A glycine in an exposed loop marked the centre of the site on the target, a DUF5606 domain-containing protein from Bacteroidia. Having no side chain, it left the backbone open to close approach by the binder, an antibody Fv. All complexes described here were modelled, and the binding outcomes were predicted from them rather than measured.

Target sequence: MLKTILSISGKPGLYKLISQGKNMLIVESISADKKRFPAYGNEKIISLADIAMYTNDAEVPLCNVLDSMKTKENAAVATIDPKKATSEQLREYMAEVLPDFDRDRVHIADIKKLISWYNLLISNGITEFKAETEAEKEEVVAE

Starting Fv: VH: QVQLQESGPGLVKPSETLSLTCTVSGFSISSSTLHWVRQAPGKGLEWLGVIMFLGLTNYNTPFTSRLTISVDTSKNQFSLKLSSVTAADTAVYYCARRKAQVIRHWGQGTLVTVSS VL: EIVLTQSPDFQSVTPKEKVTITCRASQSVGRELHWYQQKPDQSPKLLIKHASVLSSGIPSRFSGSGSGTDFTLTINSLEAEDAATYYCQQGYTSSLTFGQGTKLEIK

This is the structural model for those sequences.
């Protein structure tokens, strides 16, 4: 599911992959306006499926963290406001979602971004975060 | 385990096309980002370009007219072609895989000599 | 293009001493600055990711610091096996760049 959800450096929010053209992607803003535009190889384009968060023992895929948030928030937008919450409140929230998160490597900006992304996805009807295919199992293979 | 292995001719004549493959295993090629990097003898690392997931490419500016990077998912291979080579293109060529925002896995490298 | 400039280009060092290598970026790269070690006839090996995060299996005598434009790799108590060339690399854009390298030799 998250493979087709994209973050593009320098652009706010998240984008859905719509189609692929000659050396470009057509993406759609995950927002009320749903604007479509091209994205090119000179932009830093990151699939949310390629993102992980640090814990003290290992890196945890973003899909697991988002699913934990979905469970905590009963699939509603987060009860914490990332723009108004204090650093202490954000870390307390993060500790509930990912109890063993690495407090030295996970910065406040990362927590704010996580919450903003979760809210954006939920608000736009994107509620299934986990990997669904056997091909995706290969990327998560434990040793 | 993740493995990358470069292969191709070790000697290429000037003005011809240098052609290399990177054979991969241990990860899904279709969702992967792969870089090509080279190193002239005794010199530093030079980034050539990237092929991102879904085949999107970006090339280092000096190489945009000569370089093609591609993927063949049925063969688990990435390819590099560099046309119109000169002695300046003599180097060890590496393929390298990006995982979690960082290049973590490098191939062994293959030396390509451009000489008559 | 983001240019990375390392200093020094070369350093001859006595074992057990502290070594500091710097990398300056021509514009901010946030924390997207990574360090690699390369021994003769070997592929580069990731040492430090995201400016300060030690890669798995790397000895704790290695550390990294910095953000924005100024970054430092530190080897605390140099070992003979640390003789190598060290490169910084920015991953802030899809167009990667490497520093020119710093070669360390053991006296």
């Amino acid at each position: 599911m998250l493979k087709t959800i994209l973050s593009i450096s320098g652009k706010p929010g998240l984008y859905k992959l719509i189609s692929q053209g000659k050396n470009m992607l057509i993406v759609e803003s995950i927002s009320a306006d749903k604007k479509r535009f091209p994205a090119y190889g000179n932009e830093k384009i990151i699939s949310l499926a390629d993102i992980a968060m640090y814990t003290n023992d290992a890196e945890v895929p973003l899909c697991n963290v988002l699913d934990s948030m979905k469970t905590k928030e009963n699939a509603a937008v987060a009860t914490i406001d990332p723009k108004k919450a204090t650093s202490e409140q954000l870390r307390e929230y993060m500790a509930e979602v990912l109890p063993d998160f690495d407090r030295d490597r996970v910065h406040i900006a990362d927590i704010k971004k996580l919450i903003s992304w979760y809210n954006l996805l939920i608000s736009n009807g994107i509620t299934e975060f986990k990997a669904e295919t056997e091909a995706e199992k290969e990327e998560v293979v434990a040793e | 385990q993740v493995q990358l292995q470069e292969s191709g001719p070790g000697l290429v004549k000037p003005s011809e096309t240098l052609s290399l493959t990177c054979t991969v295993s241990g990860f899904s090629i279709s969702s992967s980002t792969l870089h090509w990097v080279r190193q002239a003898p005794g010199k530093g690392l030079e980034w050539l370009g990237v092929i991102m997931f879904l085949g999107l490419t970006n090339y280092n500016t000096p190489f945009t007219s000569r370089l093609t990077i591609s993927v063949d998912t049925s063969k688990n291979q990435f390819s590099l072609k560099l046309s119109s080579v000169t002695a300046a293109d003599t180097a060890v060529y590496y393929c390298a895989r990006r995982k979690a925002q960082v290049i973590r896995h490098w191939g062994q490298g293959t030396l390509v000599t451009v000489s008559s | 293009e983001i240019v990375l400039t390392q200093s020094p280009d070369f350093q001859s060092v006595t074992p057990k001493e502290k070594v500091t290598i710097t990398c300056r970026a021509s514009q901010s790269v946030g924390r997207e600055l990574h360090w690699y070690q390369q021994k003769p006839d070997q592929s580069p090996k990731l040492l430090i990711k995201h400016a300060s995060v030690l890669s798995s299996g790397i000895p704790s005598r290695f550390s990294g610091s910095g953000s924005g434009t100024d970054f430092t790799l530190t080897i605390n108590s140099l070992e003979a096996e640390d003789a190598a060339t060290y490169y910084c690399q920015q991953g802030y854009t899809s167009s990667l760049t490497f520093g020119q390298g710093t070669k360390l030799e053991i006296k």

Binder residues are labelled HC (heavy chain) or LC (light chain) and numbered sequentially along each chain; unlabelled residues belong to the target. Initially, HC M52, HC L56 and HC N58 of CDR-H2 surrounded that glycine, G41, while HC L54 rested against L17 and L25. HC Q101 met I46, and the light chain reached K44, Y54, E59, R105 and H107. Each candidate was made from the best design so far, termed the template.

## Candidate 1: LC S94A

Swapped into the starting design, LC S94A boosted predicted binding. The CDR-L3 serine had hydrogen-bonded to the backbone of G41 and N42, whereas alanine nestled against N42 and E43. Elsewhere, HC R97 gained a salt bridge to E139 and LC S52 a backbone hydrogen bond to R105, although HC R98 approached the like-charged K44 and HC F53 left I45. The benefit may therefore have reflected a broader resettling of the interface. This candidate became the template.

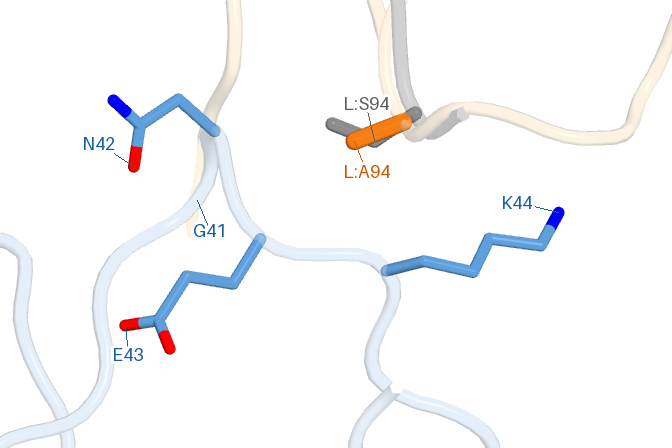
LC S94A is shown with G41, N42, E43 and K44, with the old side chain gray, the new one orange and target residues blue. Each close-up shows one of several predicted models, with close polar atoms joined by dashes; only those that persist from model to model count as bonds in the text.

## Candidate 2: HC L54N

HC L54N rendered the modelled binder less adherent to the target. Leucine had lain against both L17 and L25. Asparagine kept L25 and made a backbone hydrogen bond to Q20 but lost L17, and the bond from LC S52 to R105 also disappeared. A polar amide was probably a poor partner for this hydrophobic patch, and the replacement was dropped.

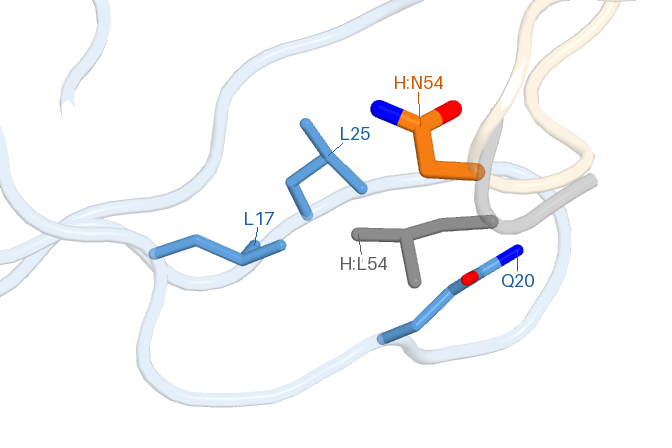
HC L54N is shown with L17, Q20 and L25.

## Candidate 3: HC T57R and HC N58D

HC T57R with HC N58D was predicted to bind far more loosely than the template. Threonine had hydrogen-bonded to N23, and asparagine had leaned on G41 and N42. The variant could not be placed reliably, so its contacts were unknown. New charges may have disrupted a close, neutral fit, but neither replacement could be blamed individually. Both were discarded.

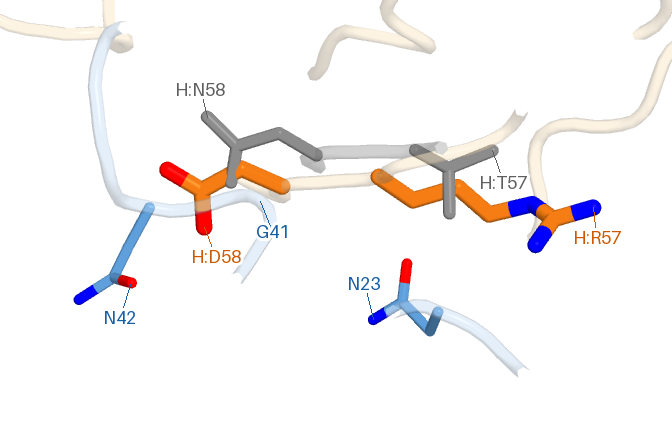
HC T57R and HC N58D are shown with N23, G41 and N42.

## Candidate 4: HC L56S and HC T57N

Together, HC L56S and HC T57N pushed computed binding sharply downward. Leucine had fitted among N23, M24, L25, Y40 and G41, beside the threonine bonded to N23. No dependable binding geometry emerged. A small, polar serine would plausibly leave the leucine's space unfilled, although this loss and the previous one both involved replacing HC T57. The template was retained.

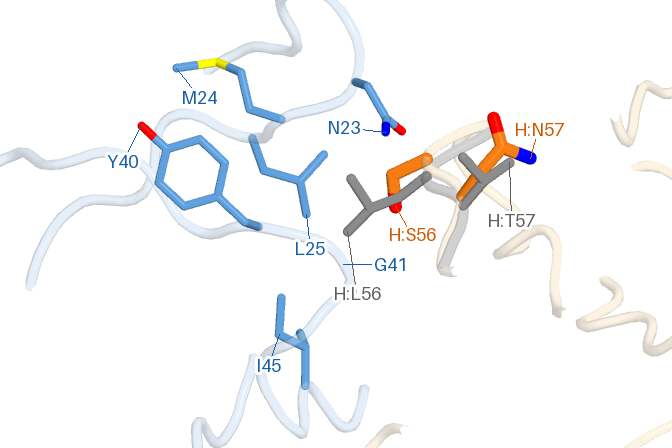
HC L56S and HC T57N are laid onto the earlier design's pose, with N23, M24, L25, Y40, G41 and I45.

## Candidate 5: HC R98M and LC R31Y

Once HC R98M and LC R31Y were introduced, the predicted interaction strengthened greatly. HC R98 had formed a salt bridge with D50 but sat near the positive K44; methionine made no persistent target contact. LC Y31 lay against H107, as the arginine had, without its hydrogen bond. Meanwhile, HC Q101 gained hydrogen bonds to K44 and D50, and HC R104 formed a salt bridge with E59. Relief of repulsion near K44 and an aromatic partner for H107 were both plausible causes, but neither was tested alone. Both replacements entered the template.

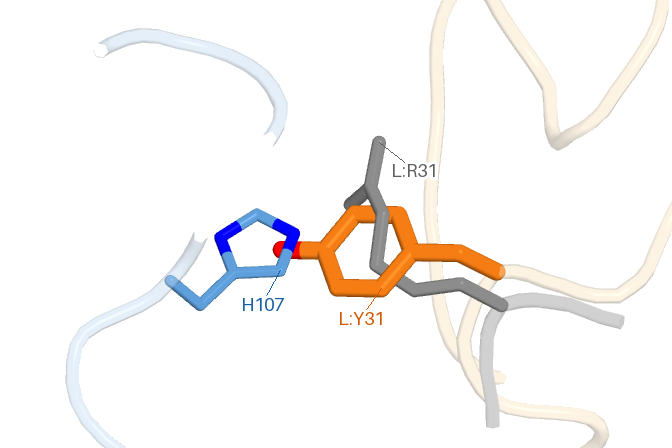
LC R31Y is shown with H107.

## Candidate 6: HC F27E

Placed in the template, HC F27E did not appreciably alter predicted binding. The CDR-H1 phenylalanine had only grazed E139, and glutamate found no lasting partner, suggesting a peripheral position. It was not adopted.

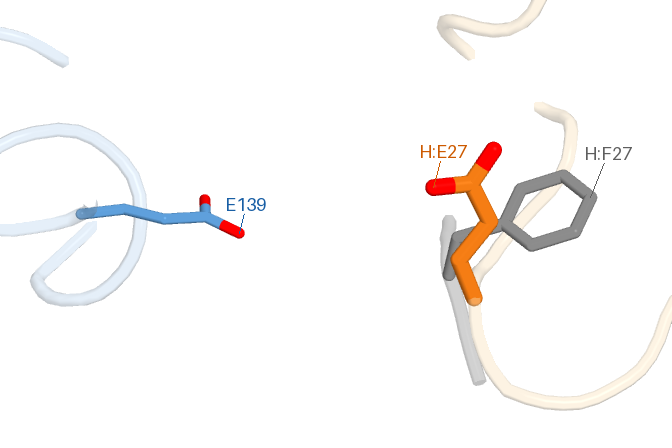
HC F27E is shown with E139.

## Candidate 7: HC S31Q

HC S31Q left the modelled binder about as adherent as before. Serine's hydrogen bond to E139 gave way to contact between the longer glutamine and K3, possibly an even exchange. Serine stayed in the template.

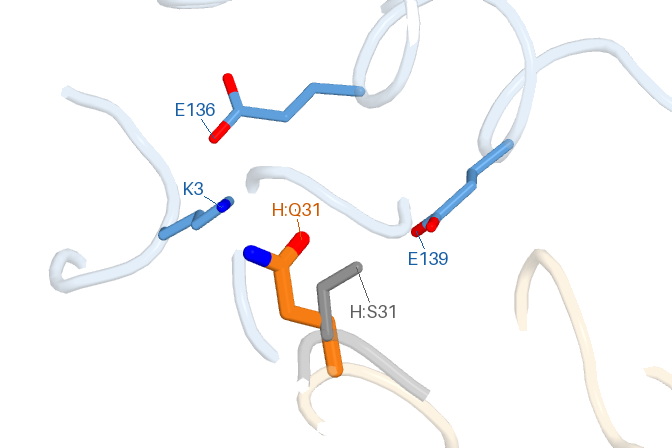
HC S31Q is shown with K3, E136 and E139.

## Candidate 8: HC Q101R and LC A94W

HC Q101R with LC A94W gave a complex expected to be far looser than the template's. Glutamine had hydrogen-bonded to K44 and D50 and touched I46, while alanine had sat against N42 and E43. The variant's position on the target was uncertain. Lost hydrogen bonds, crowding by tryptophan, or both could have been responsible, and neither replacement was kept.

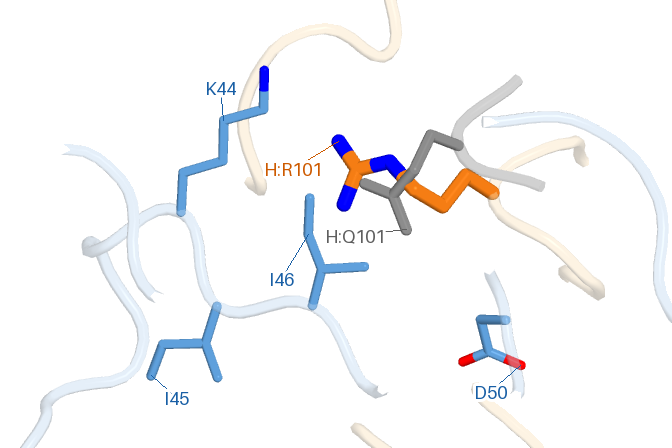
HC Q101R is shown with K44, I45, I46 and D50.

## Candidate 9: LC Y92D

LC Y92D moved computed binding in neither direction. Tyrosine and aspartate each merely brushed K44, so the added negative charge produced no salt bridge with that lysine. The template was unchanged.

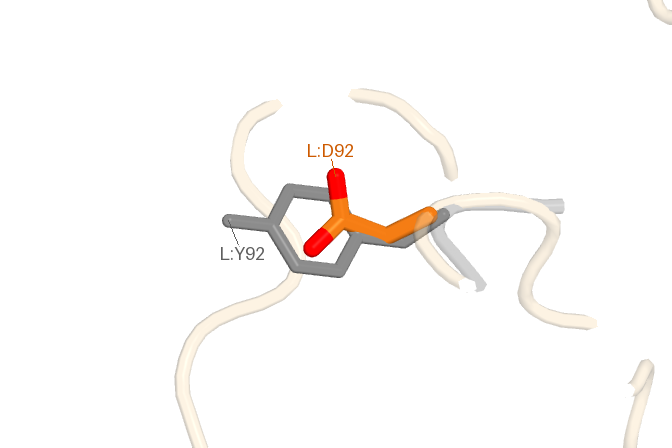
LC Y92D is shown with no target residue close enough to be drawn.

## Candidate 10: LC V53W

After LC V53W was introduced, the predicted interaction persisted essentially unaltered. Tryptophan preserved valine's contacts with Y54 and R105 and also reached D102. The wider footprint brought no evident benefit, and valine was retained.

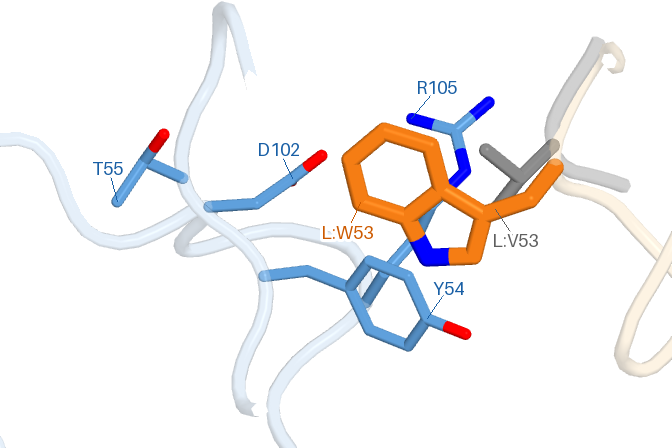
LC V53W is shown with Y54, T55, D102 and R105.

## Candidate 11: HC Q101R

Swapped into the template alone, HC Q101R severely impaired predicted binding. Arginine still touched I46, but the hydrogen bonds to K44 and D50 were lost, including the backbone bond. A glutamine amide can accept a hydrogen bond from lysine while donating one to aspartate; arginine's side chain only donates, and would bring positive charge toward K44. This rejected replacement could have sufficed for the loss in candidate 8, leaving the effect of LC A94W unresolved.

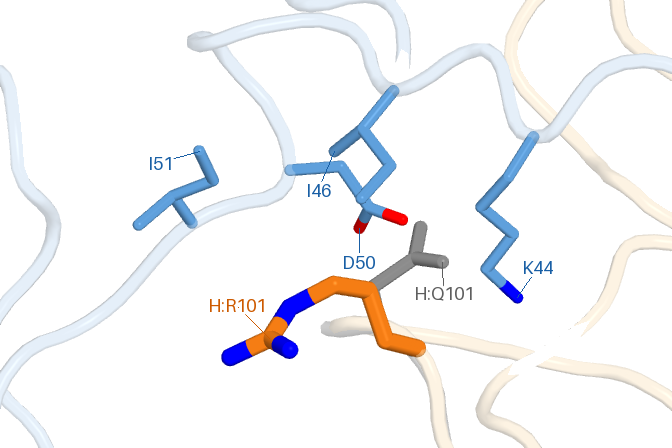
HC Q101R is shown with K44, I46, D50 and I51.

## Candidate 12: HC A100Y

HC A100Y rendered the modelled binder more adherent to the target. Alanine had offered only a backbone hydrogen bond to D50. Tyrosine preserved it and laid its side chain along D50, I51 and A52. The gain probably came from covering additional surface without disturbing the neighbouring HC Q101. This candidate became the template.

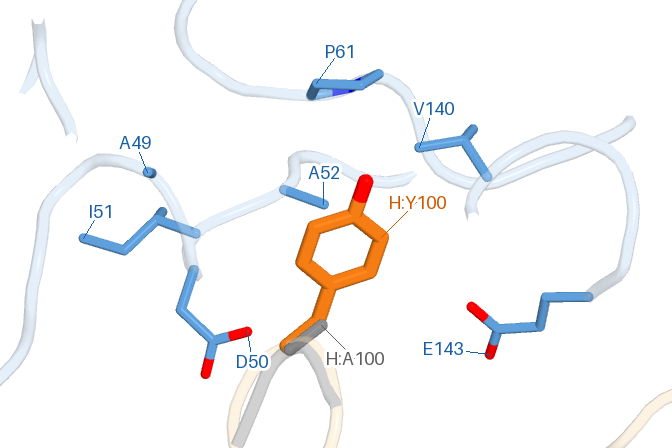
HC A100Y is shown with A49, D50, I51, A52, P61, V140 and E143.

## Candidate 13: LC V53I

LC V53I was practically indistinguishable from the template in predicted affinity. Isoleucine, one carbon larger, met Y54 and R105 just as valine had. HC Y100 additionally reached E59 without evident advantage, and the replacement was not carried forward.

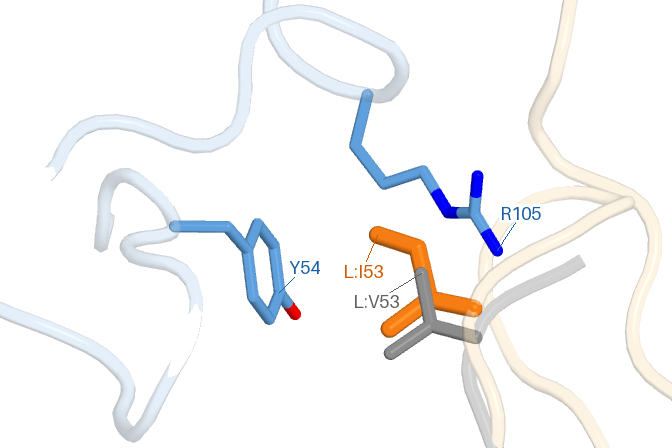
LC V53I is shown with Y54 and R105.

## Candidate 14: LC V53A

LC V53A pushed computed binding neither up nor down. Alanine kept Y54 but no longer reached R105, which instead hydrogen-bonded to LC S52. Alongside the tryptophan and isoleucine results, this suggested that side-chain size mattered little here. Valine again remained.

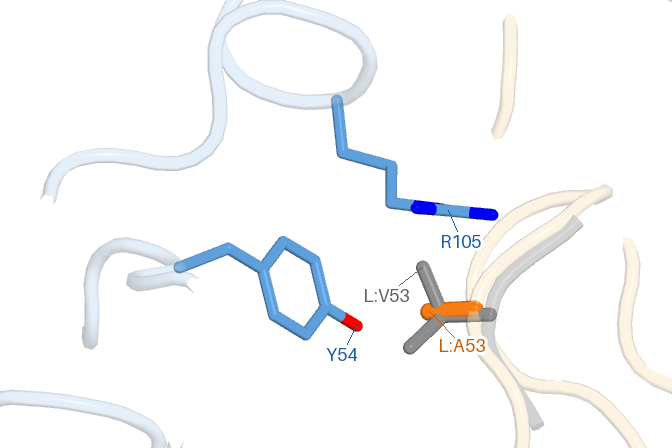
LC V53A is shown with Y54 and R105.

## Candidate 15: LC E32D

With LC E32D in place, the predicted interaction stayed much the same. Neither acidic residue engaged the target consistently, which probably explained the tolerance for a shorter side chain. The template kept glutamate.

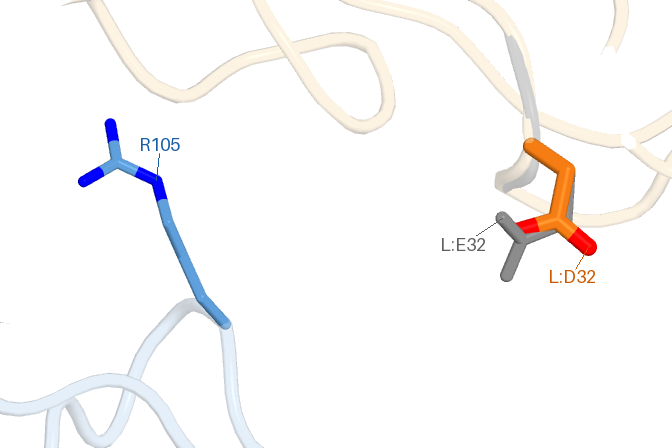
LC E32D is shown with R105.

## Candidate 16: HC S32D

Introduced into the template, HC S32D made no clear difference to predicted binding. Neither serine nor aspartate held a stable target contact, so the new charge apparently had little to act on. It was set aside.

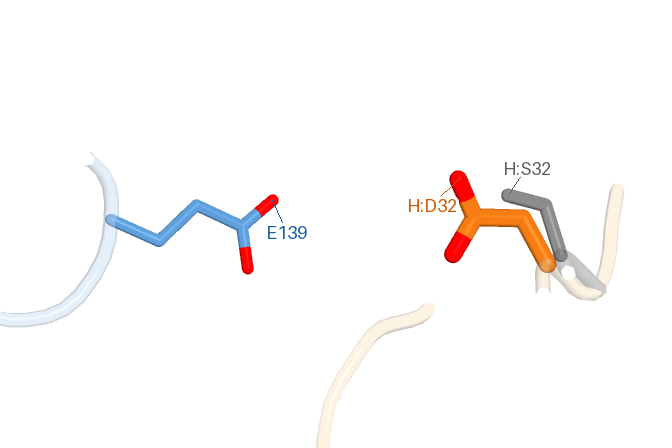
HC S32D is shown with E139.

## Candidate 17: HC S31W and HC M52L

HC S31W with HC M52L made the modelled binder neither more nor less adherent. Tryptophan settled against K3, which serine had only skimmed in this template, while leucine lost methionine's contact with G41. HC F53 also exchanged S47 for L25. These effects may have cancelled or may each have been small, and the pair was not adopted.

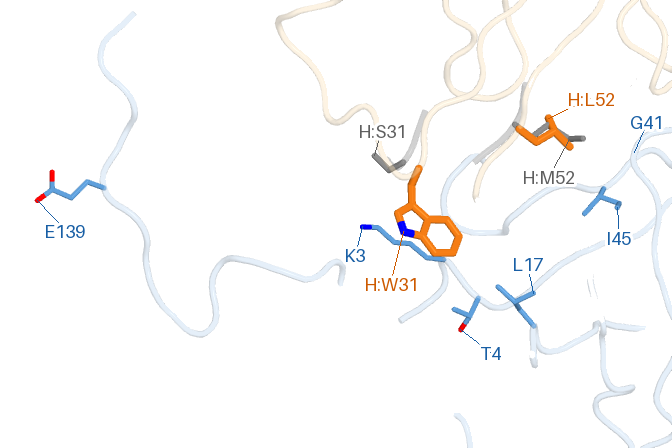
HC S31W and HC M52L are shown with K3, T4, L17, G41, I45 and E139.

## Final design and interface preferences

The best design was candidate 12, which carried LC S94A, HC R98M, LC R31Y and HC A100Y and was predicted to bind far better than the starting Fv. Its interface was modelled with confidence.

Final Fv: VH: QVQLQESGPGLVKPSETLSLTCTVSGFSISSSTLHWVRQAPGKGLEWLGVIMFLGLTNYNTPFTSRLTISVDTSKNQFSLKLSSVTAADTAVYYCARMKYQVIRHWGQGTLVTVSS VL: EIVLTQSPDFQSVTPKEKVTITCRASQSVGYELHWYQQKPDQSPKLLIKHASVLSSGIPSRFSGSGSGTDFTLTINSLEAEDAATYYCQQGYTASLTFGQGTKLEIK

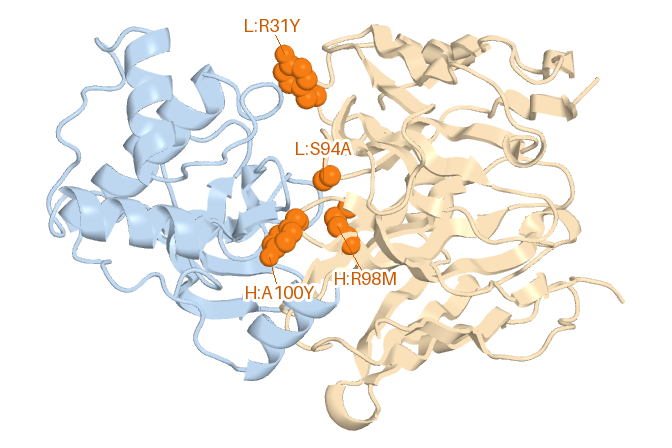
The whole final complex is shown with the target pale blue, the binder pale orange and side chains that differ from the start as orange spheres.

The predictions favored an interface carried by CDR-H2 and CDR-H3. In CDR-H2, this meant a hydrophobic HC L54 against L17 and L25, and retention of HC L56, HC T57 and HC N58 around N23 and G41, although those were replaced only in pairs. In CDR-H3, it meant a neutral amide at HC 101 to bridge K44 and D50, and an aromatic ring at HC 100 along D50, I51 and A52. Positive side chains found acidic partners, with HC R97 meeting E139 and both HC R104 and LC K49 meeting E59.

Alanine was preferred to serine at LC 94, and an uncharged HC M98 together with an aromatic LC Y31 was strongly favored. The replacements tried at HC 27, 31 and 32 and at LC 32, 53 and 92 made little difference, even when they added contact. The predictions argued against a polar residue at HC 54, against the paired polar or charged replacements across HC 56 to 58, and against arginine at HC 101, beside the positive charge of K44.